Sequence edits in a minibinder against a glyoxalase-like domain-containing protein

The target is a glyoxalase-like domain-containing protein, possibly a single domain of it.

Target sequence: MHRSRVSTVLIDVPREQASRSAQFWAGALGVRADSPPGEPQYVTLHGALPGLVTAVQALEEGEARYHLDIETDDVDAEVERLVGLGAVEESSWQGCRTLRVPGGQLVCVIPLHSDPDEFAARATSWP

Starting binder sequence: DDDFDFSDDDFDFFDDDFEDDAARYDRLADRFEDNGSLSDEDQDEFLRVFLRMFRYYYDGLSDRQKQAFLHRFVRRFRRIFFRLRRNR

All structures and binding outcomes here are computational predictions, and none comes from an assay.

The first mutant changes L to V at position 51, F to E at position 54, F to M at position 81 and R to S at position 86. It shows greatly reduced predicted binding compared with the starting design, which is kept. In that design, binder L51 and F54 in helix 3 cover target D73, P111, L112 and P116 between them. The mutant has no reliable pose, perhaps because E54 brings negative charge near target D73, although no edit is isolated.

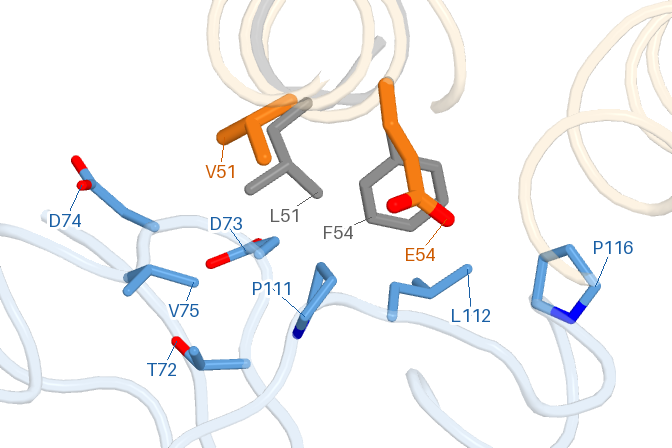
F to E at position 54 and L to V at position 51 near target D73, P111 and L112, with old side chains gray, new ones orange and target residues blue. Dashes in these pictures mark polar contacts in a single prediction; the text goes by what most predictions agree on, which may be fewer bonds.

The next mutant introduces L to V at position 47, F to M at position 54, K to Y at position 66 and F to L at position 82. Together these produce a large predicted loss in binding and are discarded. No dependable complex emerges. The edits shrink binder L47 against target V75 and P111, remove aromatic rings at 54 and 82, and give up the salt bridge from binder K66 to target D117.

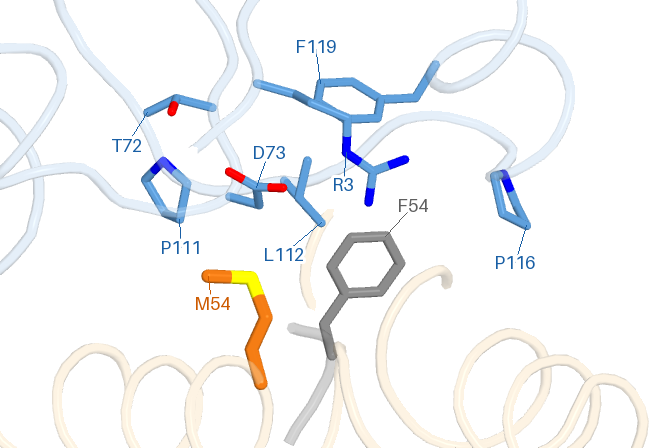
F to M at position 54, with target R3, D73, L112, P116 and F119.

With L to E at position 51, F to E at position 82, R to L at position 85 and R to E at position 86, the mutant is predicted to be a much worse binder than the starting design. Its placement is uncertain. Binder L51 lies against target D73, F82 against target E39, and R85 pairs with target D69. Adding acids and removing arginines plausibly creates repulsion on this acidic surface.

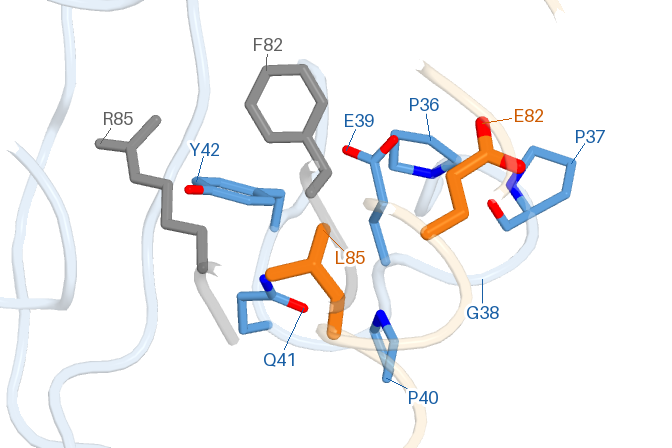
R to L at position 85 and F to E at position 82, with target G38, E39 and Y42.

If the edits are L to E at position 47, Y to L at position 58, V to I at position 74 and F to N at position 82, predicted binding goes down sharply, and the starting design again stands. The model cannot settle on a pose. Binder E47 would place a charge against nonpolar target V75 and P111, while L58 cannot make the hydrogen bond that Y58 gives target D117. Either could contribute.

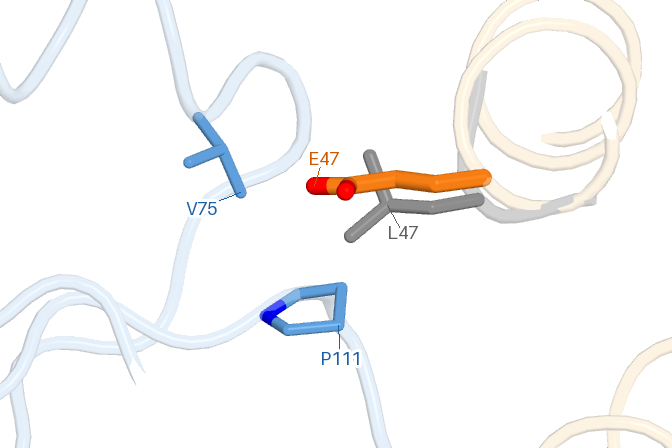
L to E at position 47, with target V75 and P111.

The following mutant has a single edit in helix 4, V to Y at position 74. The model indicates a stronger interface, and this becomes the best design so far. Binder V74 reaches only target P116, whereas Y74 also lies against L112 and H113 and hydrogen bonds to the backbone of H113 and S114. A long ring with a polar tip appears to suit this loop's exposed backbone. Elsewhere, binder R88 gains target Q94, while binder F50 loses target L112 and binder F54 loses target R3 and F119.

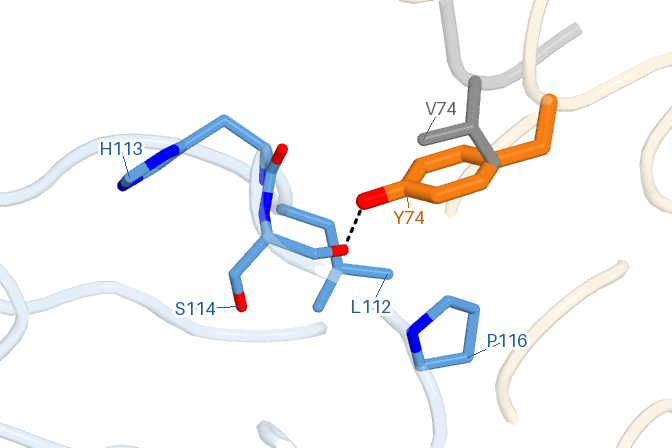
V to Y at position 74, with target L112, H113, S114 and P116.

Relative to the best design so far, a mutant with F to H at position 54, Y to S at position 74, F to G at position 82 and L to I at position 84 probably binds far worse. It yields no trustworthy pose and is dropped. Binder S74 keeps a hydroxyl but is likely too short to reach the target backbone as Y74 does. H54 is more polar than F54, and G82 may destabilize helix 4.

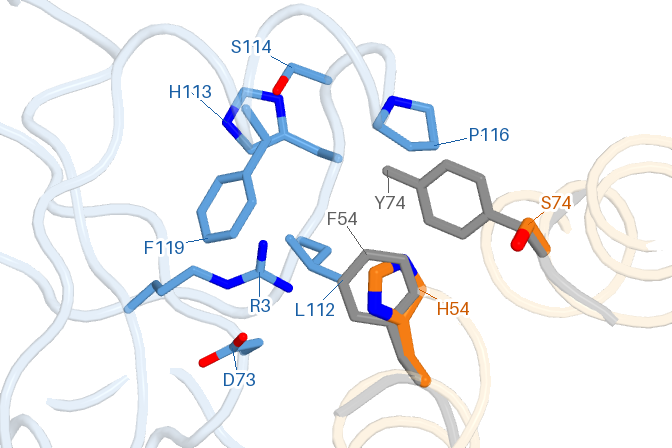
Y to S at position 74 and F to H at position 54, with target D73, L112, H113, S114 and P116.

The mutant carrying L to N at position 51, D to M at position 59, F to L at position 77 and L to A at position 84 shows much weaker predicted binding and is not retained. Binder L51 and F77 both rest on target P111, and D59 forms a salt bridge with target R3. Less nonpolar cover and the missing charge pair may together explain why no reliable complex forms.

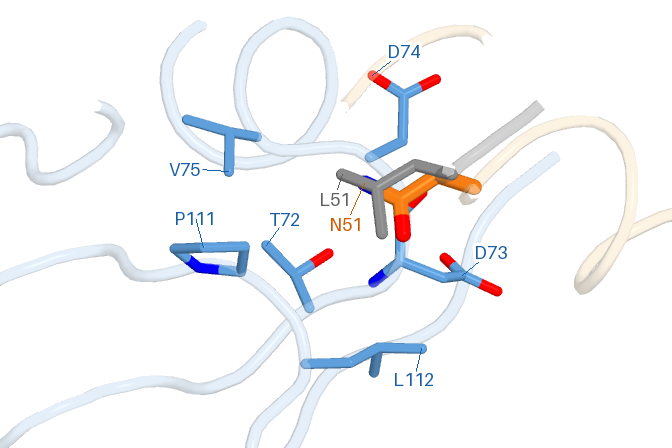
L to N at position 51, with target D73, P111 and L112.

Introduced alone into the best design so far, F to Q at position 54 produces a large predicted loss in binding. The binder's F54 ring lies across target D73, L112 and P116, and with glutamine the pose becomes uncertain. This isolated edit suggests that the site needs a broad hydrophobic side chain, consistent with the earlier mutants carrying E, M or H here. F54 stays.

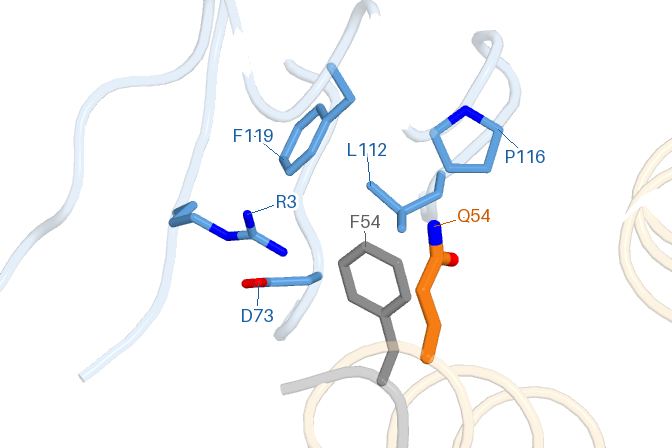
F to Q at position 54, with target R3, D73, L112, P116 and F119.

The mutant with Y to M at position 74 is predicted to be a far worse binder than the best design so far. Binder M74 still touches target L112, H113 and P116, but cannot make tyrosine's backbone hydrogen bonds. Binder R78 gains a bond to the target S114 backbone, and binder R88 loses target Q94. Nonpolar contact alone seems insufficient to replace the rigid ring and hydroxyl, so Y74 stays.

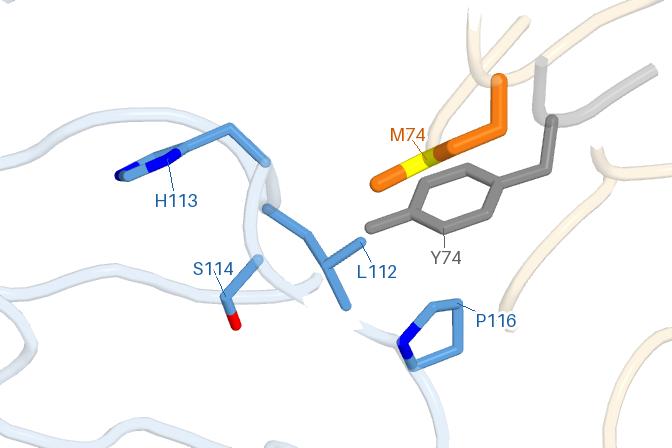
Y to M at position 74, with target L112, H113, S114 and P116.

When the edits are D to F at position 44, R to Y at position 48, L to F at position 51 and R to M at position 86, predicted binding falls steeply and the mutant is set aside. It has no dependable pose. Binder D44 and R86 have little target contact, so likelier causes are the loss of binder R48's salt bridge to target D76 or crowding by F51 near target P111 and L112.

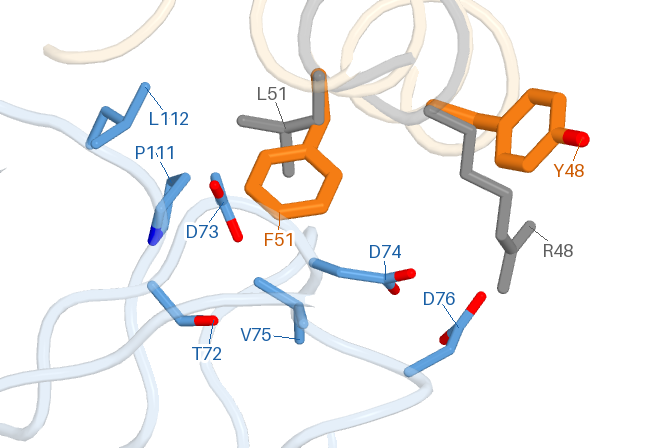
L to F at position 51 and R to Y at position 48, with target D73, D76, P111 and L112.

Another mutant combines F to H at position 50, F to N at position 54, R to K at position 55 and F to I at position 81. The model indicates a greatly weakened interface, and the edits are discarded. The binder shifts, and its H50 gains a hydrogen bond to the target L112 backbone. However, binder N54 and I81 only graze the target, and K55 keeps none of arginine's contacts with target D73 and D74. Salt bridges to target D76 and R3 also disappear.

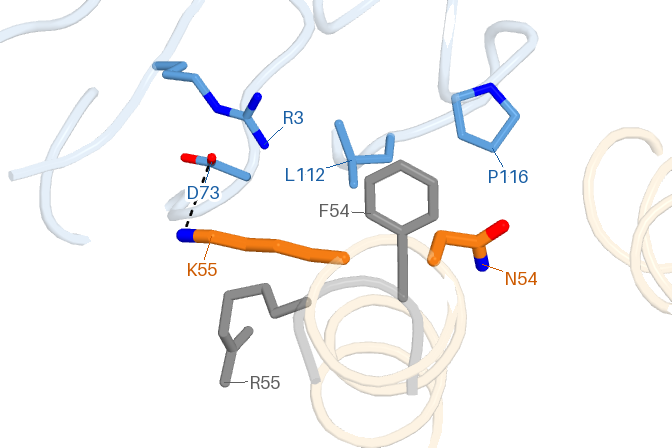
F to N at position 54 and R to K at position 55, with target R3, D73, L112 and P116.

Relative to the best design so far, the mutant with Y to F at position 74, R to Y at positions 78 and 85, and R to M at position 86 probably binds much worse. It cannot be placed reliably and is dropped. Binder F74 lacks the hydroxyl that bonds to the target backbone, but helix 4 also loses considerable positive charge, so the hydroxyl's share is unresolved.

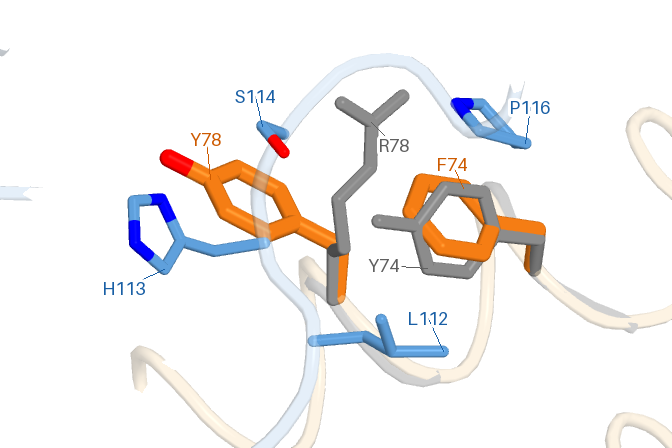
Y to F at position 74 and R to Y at position 78, with target L112, H113, S114 and P116.

The mutant with R to K at position 48, R to L at position 55, F to W at position 82 and R to M at position 88 shows sharply reduced predicted binding and is not kept. No credible pose remains. Binder K48 could still pair with target D76, whereas L55 cannot reproduce arginine's polar contacts with target D73 and D74, making it a plausible contributor.

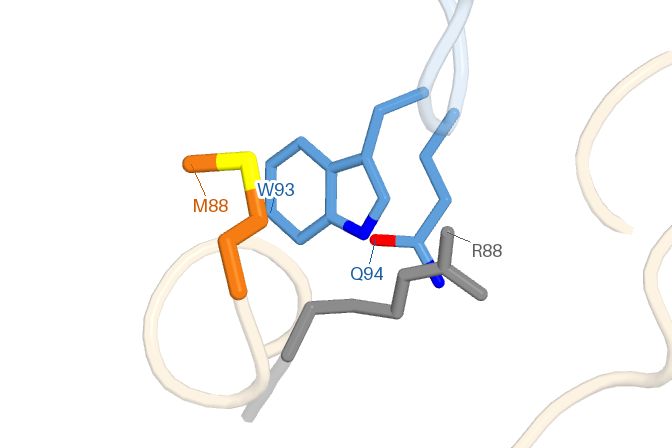
R to M at position 88, with target W93 and Q94.

Introduced by itself, R to Y at position 55 produces a large loss in predicted binding. Binder R55 hydrogen bonds to the target D73 backbone and forms a salt bridge with target D74; with tyrosine, the complex is no longer well defined. Since lysine also makes no lasting contact here in its multi-edit mutant, arginine's reach and shape may matter alongside its charge. R55 stays.

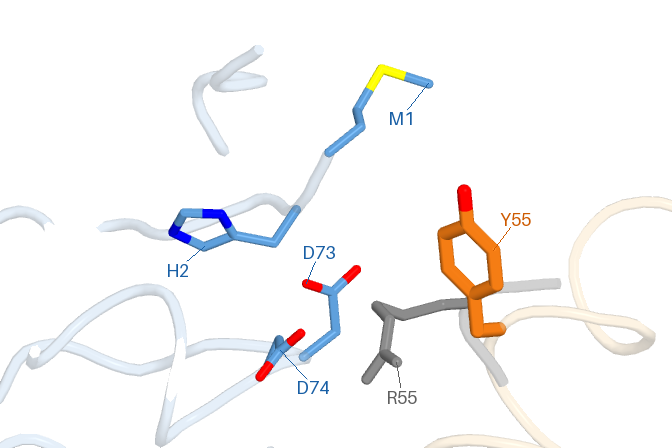
R to Y at position 55, with target D73 and D74.

The mutant with R to P at position 78 is predicted to be a worse binder than the best design so far and is dropped. Binder P78 still touches target H113, but binder Y74 loses its hold on that residue, and the salt bridge from binder R48 to target D76 breaks. Packing gained by binder F50, F82 and R85 does not compensate. Proline may distort helix 4.

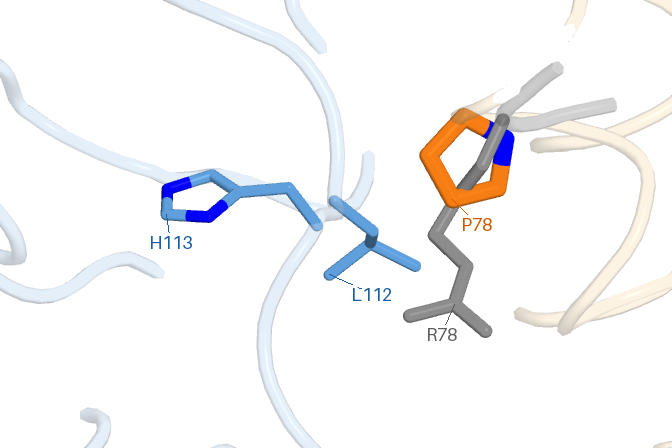
R to P at position 78, with target L112 and H113.

If the edit is R to S at position 88, predicted binding stays about the same, and R88 is retained. At the binder's tail, R88 lies against target W93 and Q94, while S88 only brushes W93. This peripheral contact apparently contributes little.

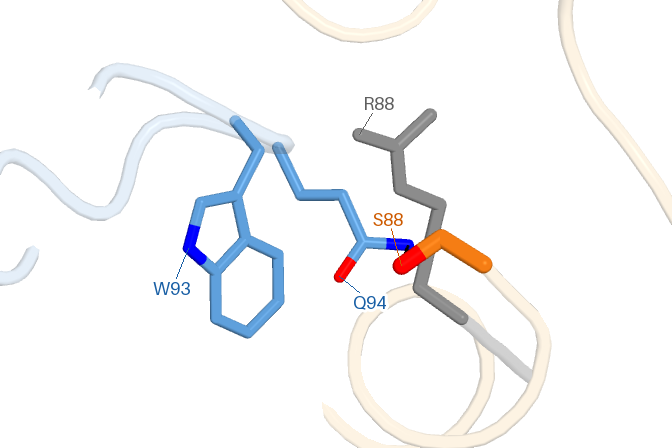
R to S at position 88, with target W93 and Q94.

A further mutant has D to R at position 44, L to I at position 47, F to Y at position 50 and L to H at position 70. The model indicates a stronger interface, and all four edits are carried forward. Binder R44 reaches target Q94, where D44 has no lasting contact, and I47 trades target V75 for Q94 while keeping P111. Binder Y50 touches the target only lightly, and H70 remains on target P116. Binder Q43 gains a hydrogen bond to target W93, and binder F54 regains target R3 and F119, although binder Y74 loses target L112 and H113. Added positive charge may suit this acidic target, but no single edit can be credited.

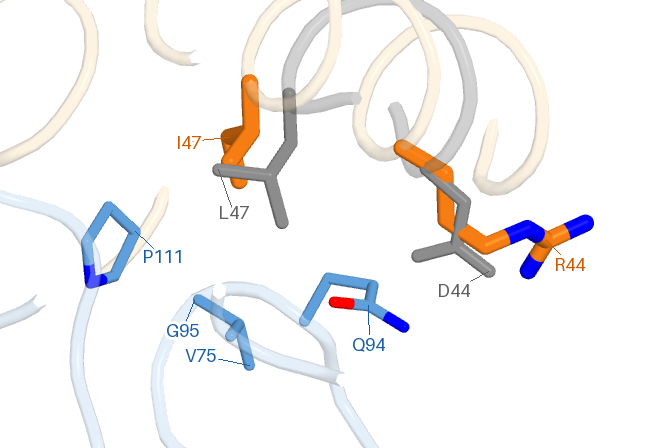
L to I at position 47 and D to R at position 44, with target V75, Q94, G95 and P111.

This mutant is the best design overall, with a confidently modelled interface and much better predicted binding than the start. It carries R44, I47, Y50, H70 and Y74.

Final binder sequence: DDDFDFSDDDFDFFDDDFEDDAARYDRLADRFEDNGSLSDEDQREFIRVYLRMFRYYYDGLSDRQKQAFHHRFYRRFRRIFFRLRRNR

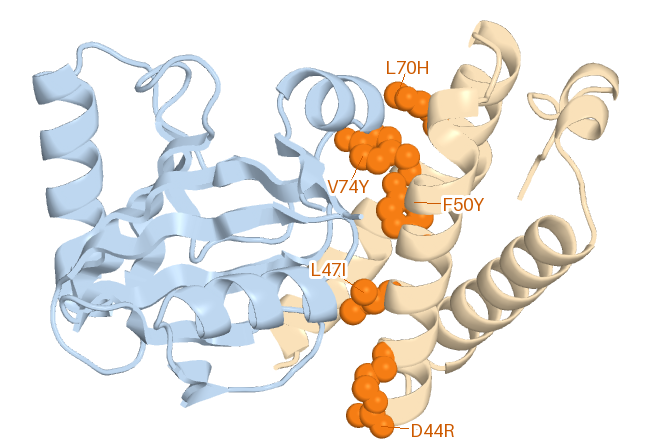
The final complex, with the target pale blue, the binder pale orange and side chains that differ from the start as orange spheres.

The predictions favor a binder whose helices 3 and 4 cover the target's P111 to P116 stretch with nonpolar side chains and meet the surrounding charges with complementary ones. Single edits give the clearest support for phenylalanine at binder position 54 over target L112 and P116, arginine at 55 against target D73 and D74, and tyrosine at 74 bonding to the target loop backbone, at D115 in the final design.

With less direct support, the predictions favor hydrophobic binder residues at 47, 51, 77 and 81 around target P111, along with Y58 for target D117, D59 for target R3 and R85 near target E39. Position 88 tolerates serine. They disfavor polar replacements at 54, loss of arginine at 55, methionine at 74, proline at 78 and, more tentatively, new acidic residues facing the target's acidic or nonpolar patches.